# A nanobody against the copper chaperone PCu(A)C

This site on the copper chaperone PCu(A)C from Thalassotalea posed a problem of mixed chemistry. Its strands presented methionines and phenylalanines among histidines and a lysine, beside a loop containing proline and glycine. A binder had to cover the nonpolar surface without burying polar groups unpaired.

Target sequence: MKKILSLAFALFTFDIAAHHLIIEQPYAKETIPGSKVNSAYMVINNHSDKSLKLLSVTSPISDRIELHEHTFVDQMMKMQQVDAITIEAGDYVALQPHGYHLMIFKPKQALKAGKEIELSLYFDDGSTATIKVPVVGLSKKSNP

Starting nanobody: EVQLVESGGGLVQAGGSLRLSCVASGIIIEFMVMAWYRQPPGNERDWVATIDGGTTKYADSVKGRFTVSRDNAKNTLYLQMNSLEPEDTATYYCWDVDLDIWGQGTLVTVSS

Backbone model:
């Protein structure tokens, strides 16, 4: 019974190969004077049926990009590096201010608003996503 | 419960001095890149100064007049503003660059 049902189910499914990962709304902040650190953000959607882990990010613009999160330790917010960011099957993770984010250390040139950088994201299943990431300026006329 | 709270703004005559304070709670600023920005009335927010470790950098318009510093024991960032000009009139904001946290701002008005 189970084996026949499983076979029949497999024969009748049109598996439109679910697009496994969609990266949405990527951006990086422009470099500010006196800082050697930039941040980048995005939404990572996992449309697959398996959990995925973002393990690392590389870019031509920096030799050191780290995965970070803001955490509370003894009621103090701290930023710390993490080894991976998990995106559960059928779910998403937002890399956003005060949450998970990418830290770009010592970019080889200042990131300018209106330009783009390239990021390559490496996942635990061996897949890679390479994206163009717009650089945005600071909020100009409104409070943060 | 994370906050940056600026204070020390007010009305001052041209040529005068003010010291702005930015008291942090819920974060420790000692090892953070911190900055001061200002927003003149009806204008965009402009960079003023950055402090990163022992290194400071200033906008050309304030060099020699403004000094950024911090007191790690008080978890407080300072902006000493000397030789104030009417063009320094703005709301001044403290920013933790690493954590992307802004204060609410303190108004400085410089009259001629």
């Amino acid at each position: 019974m189970k084996k026949i049902l499983s076979l029949a189910f497999a024969l009748f499914t049109f598996d439109i190969a679910a697009h496994h990962l969609i990266i949405e709304q990527p951006y990086a902040k422009e470099t500010i004077p006196g800082s050697k650190v930039n941040s980048a953000y995005m939404v990572i959607n996992n449309h697959s049926d398996k959990s995925l882990k973002l393990l690392s990010v590389t870019s031509p613009i920096s030799d050191r990009i780290e995965l970070h999160e803001h955490t509370f330790v003894d009621q103090m917010m701290k930023m710390q590096q993490v080894d991976a960011i998990t995106i559960e099957a059928g779910d998403y993770v937002a890399l956003q201010p005060h949450g998970y984010h990418l830290m770009i250390f010592k970019p080889k040139q200042a990131l300018k608003a209106g330009k783009e950088i390239e990021l390559s994201l490496y996942f635990d299943d061996g897949s890679t996503a390479t994206i163009k990431v717009p650089v945005v300026g600071l909020s100009k006329k409104s409070n943060p | 419960e994370v906050q940056l709270v600026e204070s020390g703004g007010g009305l001052v005559q041209a040529g005068g001095s003010l010291r702005l304070s930015c008291v942090a709670s819920g974060i420790i600023i000692e090892f953070m890149v911190m900055a001061w920005y200002r927003q003149p009335p009806g204008n965009e927010r402009d960079w003023v100064a950055t402090i990163d470790g022992g290194t400071t950098k200033y906008a050309d318009s304030v060099k020699g007049r403004f000094t950024v510093s911090r007191d790690n024991a008080k978890n407080t960032l300072y902006l000493q503003m000397n030789s104030l000009e009417p063009e320094d009139t703005a709301t001044y904001y403290c920013w933790d660059v690493d954590l992307d946290i802004w204060g609410q701002g303190t108004l400085v008005t410089v009259s001629s």

Numbering runs sequentially along each chain, without an antibody scheme. All structures and binding outcomes were computed, and none was measured. Each variant was made from the baseline, the best design up to that point, and compared with it.

## CDR1, CDR3 and the target's strands

The first variant, V33T+D98W, was expected to be a stronger binder and became the baseline. The nanobody's D98, in CDR3, had only grazed target V37, H70, M79 and M103, whereas tryptophan packed against V37, M79, M103 and F105. Trading a carboxylate for a large ring on this nonpolar patch probably drove the gain, though it was not tested alone. In CDR1, T33 brushed target S35 as valine had. Binder D100 lost a backbone hydrogen bond to target H98.

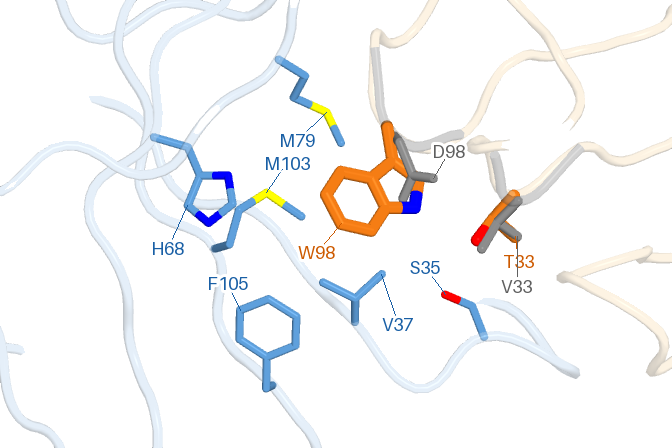
D98W and V33T near target S35, V37, M79, M103 and F105, with old side chains gray, new ones orange and target residues blue. Each close-up shows one of several predicted models, with close polar atoms joined by dashes; only those that persist from model to model count as bonds in the text.

I27V left predicted binding about the same and was not kept. Valine rested on target M77 just as isoleucine had, so the extra carbon in CDR1 seemed dispensable. Binder D100 also picked up packing against target K29.

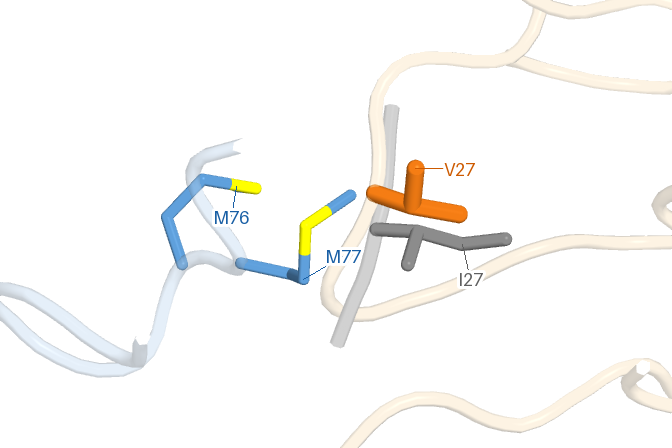
I27V beside target M76 and M77.

With I28T+T50Y+W98I, a far weaker binder was expected, and no reliable pose emerged. Binder I28 had been marginal at target M76, but T50, in CDR2, had hydrogen-bonded to the backbone of target P33 and packed on G34. Tyrosine may have been too large there, and isoleucine too small to replace W98, though their effects could not be separated.

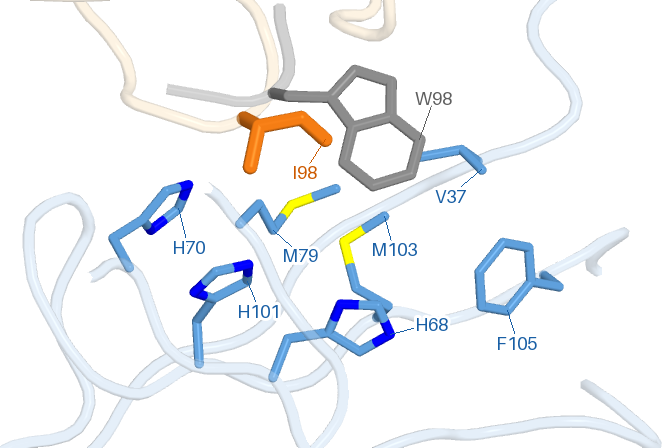
W98I amid target V37, M79, M103 and F105.

## Target K29 and the P33–G34 loop

G26L+D100V was expected to bind more weakly. Leucine in CDR1 kept the backbone hydrogen bond to target M77. Valine in CDR3, however, gave up the salt bridge to target K29 and only skimmed K29, Y41, P97 and S142. The lost charge pair was the likelier cause.

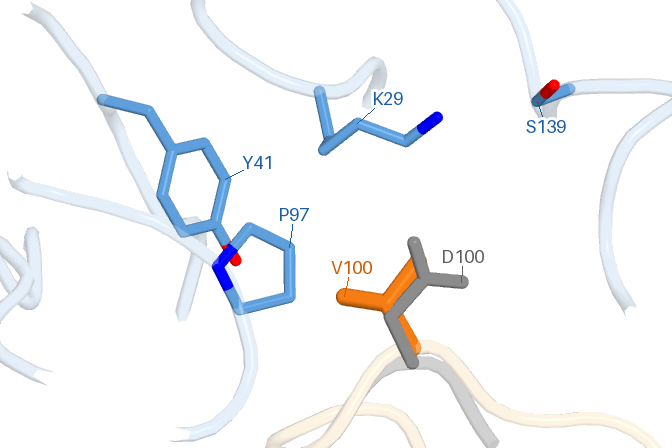
D100V near target K29, Y41 and P97.

For T50I+I101S, the prediction was a much weaker binder that could not be placed with confidence. Isoleucine resembles threonine in shape but has no hydroxyl to offer the backbone of target P33. Serine, in CDR3, removed most of the side chain that had packed on target H98. Either loss could have mattered.

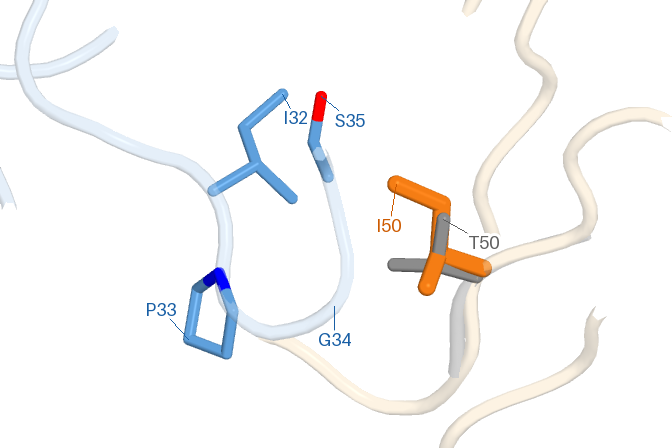
T50I beside target I32, P33, G34 and S35.

K57R+D100N was also expected to be a far weaker binder, with its pose uncertain. Binder K57, in CDR2, had lain against target P33 and G34. Arginine kept its charge but broadened the tip, while asparagine kept the size of D100 but lacked the charge that paired with target K29.

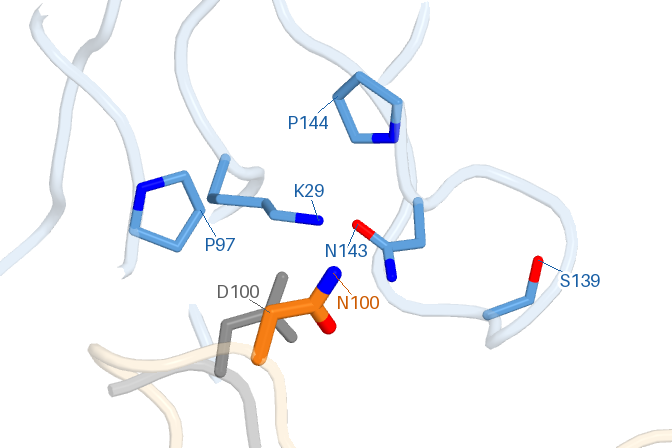
D100N near target K29, P97 and N143.

Next came T33I+K57L, expected to be a weaker binder. No dependable pose was available to explain why. Isoleucine removed a hydroxyl near target S35, and leucine replaced the flexible lysine on target P33 and G34 with a shorter, branched, uncharged group.

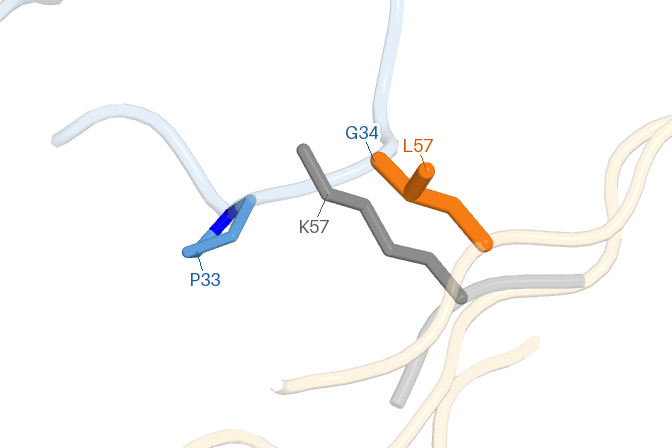
K57L beside target P33 and G34.

Combining D52G+D100N gave what was expected to be a far weaker binder, again without a trustworthy pose. Binder D52, in CDR2, had scarcely reached target G34. Two large losses sharing D100N pointed toward the K29 salt bridge, although glycine could also have loosened CDR2.

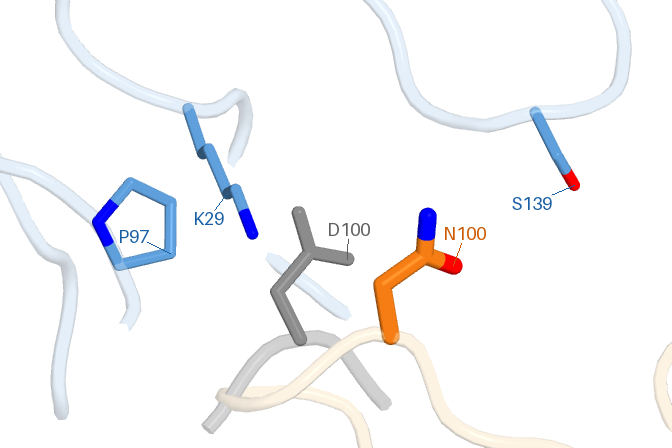
D100N with target K29, P97 and S139.

## CDR1 and CDR3 around target M76 and M77

I27K+I101F was expected to bind about as well as the baseline, which stayed in place. Lysine loosened the packing on target M77, only glancing off it and M76, while phenylalanine kept target H98 and added M77. The effects may have cancelled, or both may have been small.

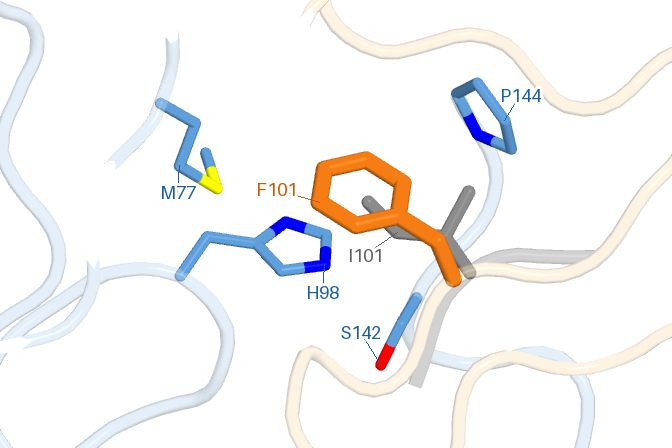
I101F near target M77 and H98.

Predicted binding hardly moved with I28L either, and it was set aside. Leucine packed on target M76, which isoleucine had only brushed, but the closer contact brought no evident benefit.

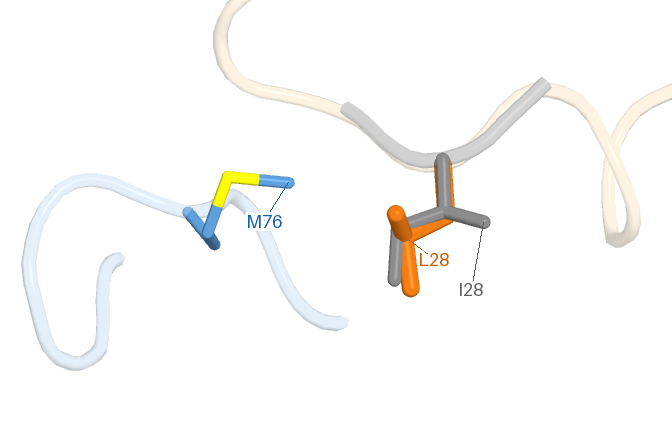
I28L beside target M76.

The variant T55G+L99H was expected to be a stronger binder, and both substitutions were carried forward. Position 55, in CDR2, had no persistent target contact before or after. In CDR3, histidine kept the leucine's packing on target M77 but lost that on H70, and binder D100 regained its backbone hydrogen bond to target H98. CDR3 may have settled more favorably, though the glycine could have contributed indirectly.

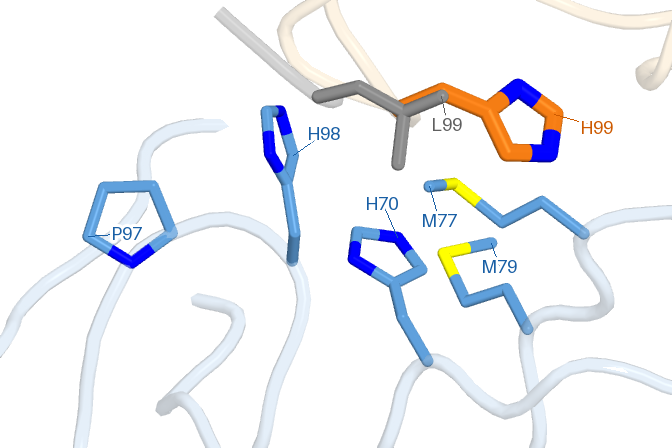
L99H among target H70, M77, M79 and H98.

M32D alone yielded a design expected to bind more strongly, and it became the baseline. Neither side chain held a steady contact with the target, so contacts did not explain the gain. An effect on CDR1 conformation or overall charge was possible.

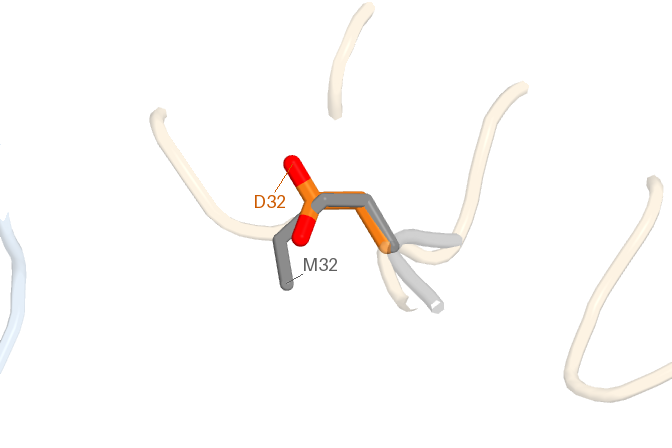
M32D, with no target residue close enough to be drawn.

T33N+D100L was expected to be a much weaker binder and had no convincing pose. Binder T33 had by now been packing on target S35, and D100 had supplied both the K29 salt bridge and the backbone bond to target H98. Leucine could not pair with the lysine, a plausible cause, although asparagine may have added to the loss.

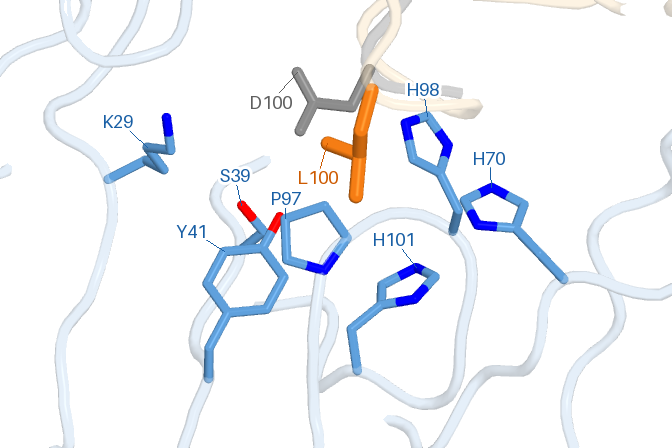
D100L near target K29, Y41, P97 and H98.

Three CDR1 substitutions, I27L+E30K+F31G, were together expected to make a stronger binder and were all retained. Leucine touched target M76 and M77 only lightly, where isoleucine had packed on M77, and positions 30 and 31 had no lasting target contact in either form. The contacts offered no explanation, though loop shape or charge might have been involved.

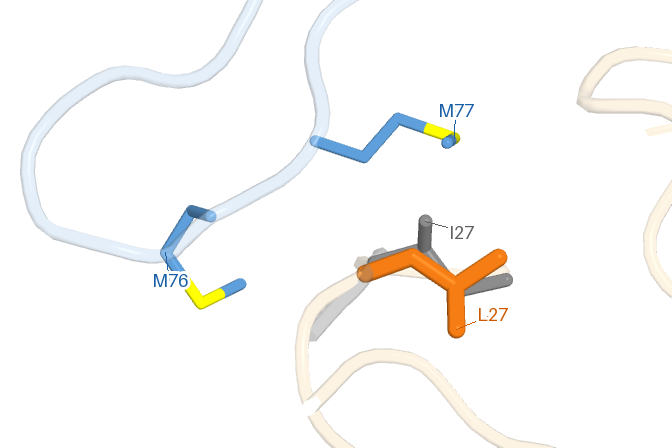
I27L beside target M76 and M77.

A weaker binder was expected from T33V+H99F. Valine packed on target S35 as threonine had. Phenylalanine extended the histidine's contact with target M77 to H70, K78 and M79, and position 99 made a backbone hydrogen bond to target H98. The broader contact did not translate into a gain, and the cost could have come from either substitution.

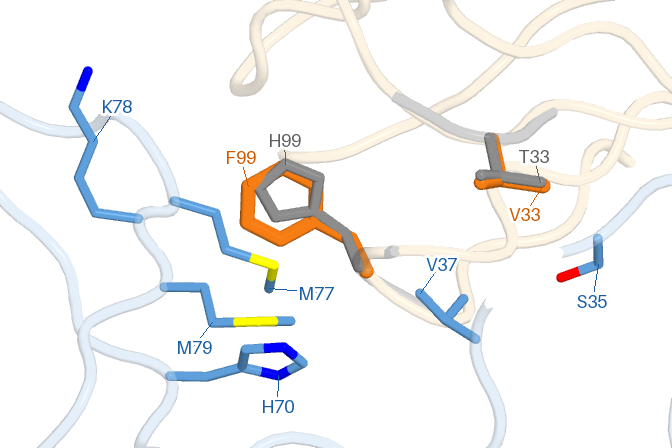
H99F and T33V near target S35, H70, M77, K78 and M79.

## CDR2 and the target's G34 loop

D52I+I101V was expected to be a far weaker binder. Aspartate had hovered near target G34 and K36; isoleucine packed on K36 but offered it no opposite charge. The shorter V101 kept target M77 and lost H98. Binder W98 gained packing on target H68 and a backbone hydrogen bond to H70, suggesting that CDR3 had shifted.

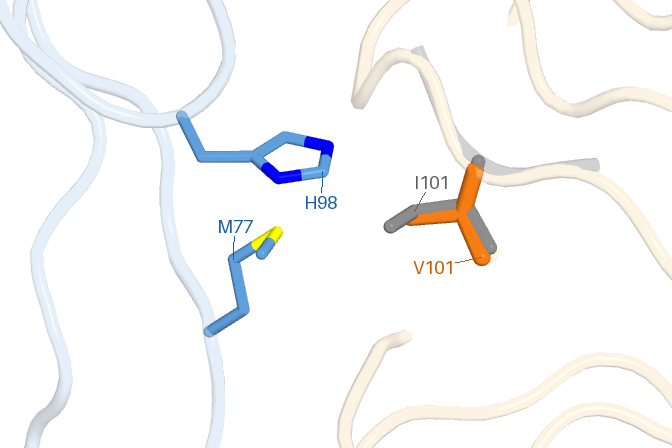
I101V beside target M77 and H98.

On its own, K57R was expected to weaken binding. Arginine still packed on target G34 but no longer on P33, so lysine's slimmer chain apparently suited the loop better. This substitution may therefore have contributed to the larger loss with K57R+D100N.

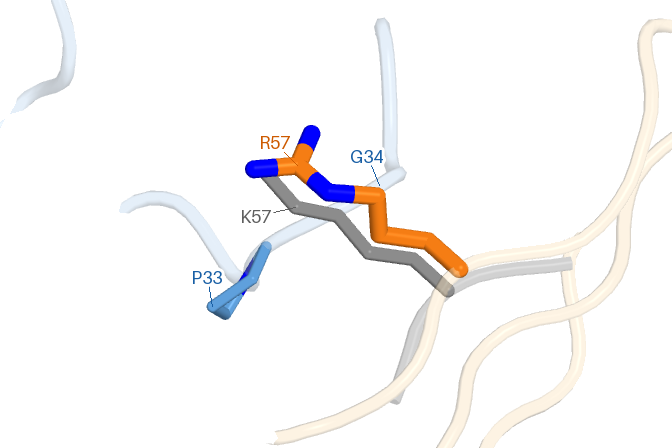
K57R beside target P33 and G34.

With D52Y, the design was expected to be a weaker binder. Tyrosine packed on target G34 but gave up the light contact with K36, while binder D100 gained a hydrogen bond to target Y41. Every replacement of D52 had removed its charge and accompanied a predicted loss, consistent with a useful attraction to K36, although no salt bridge was seen.

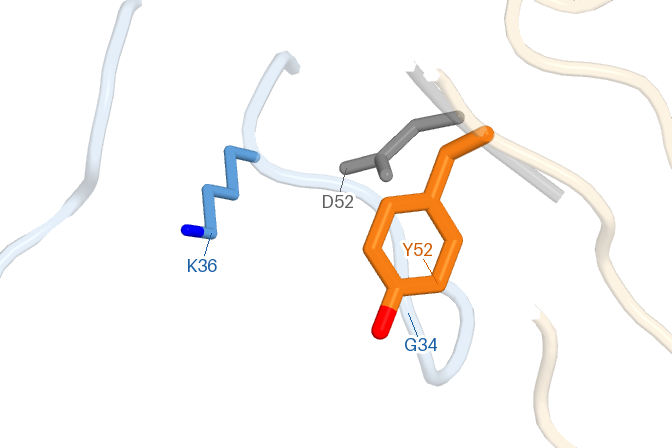
D52Y near target G34 and K36.

## The whole interface

The best design carried I27L+E30K+F31G+M32D+V33T+T55G+D98W+L99H. It was expected to be a far stronger binder than the starting nanobody, and its interface was modelled with confidence.

Final nanobody: EVQLVESGGGLVQAGGSLRLSCVASGLIIKGDTMAWYRQPPGNERDWVATIDGGGTKYADSVKGRFTVSRDNAKNTLYLQMNSLEPEDTATYYCWDVWHDIWGQGTLVTVSS

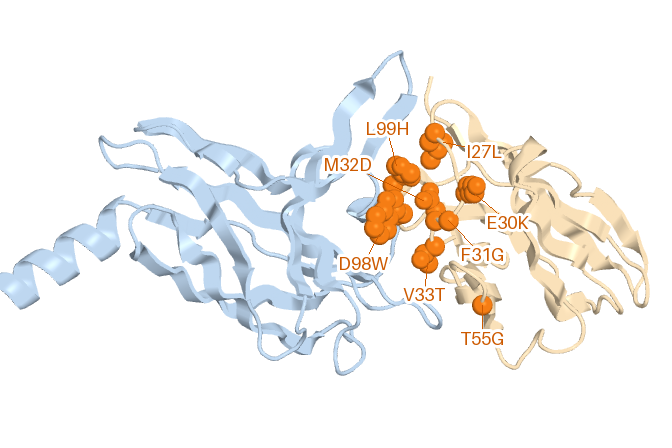
The final complex, with the target pale blue, the binder pale orange and side chains that differ from the start shown as orange spheres.

The predictions favored a large aromatic side chain at binder position 98, covering target V37, M79, M103 and F105, and an aspartate at 100 to pair with target K29. Histidine at 99 lay on target M77, and position 101 appeared to need enough bulk to reach target H98, as isoleucine or phenylalanine did. Along the target's P33–G34 loop, they favored a small hydrogen-bonding threonine at 50, lysine at 57 and aspartate at 52, with threonine at 33 against target S35. Much of this evidence came from combined substitutions.

Binder V2, Y37, W47, W95 and W102 supplied further packing but were never varied, and the backbone at 26 held target M77. Positions 27 and 28 tolerated conservative changes, and some predicted gains arose at CDR1 positions without steady contacts. The predictions argued against neutralizing D100 or D52, replacing T50 or K57, shrinking 98 or 101, and adding hydrophobic contact for its own sake.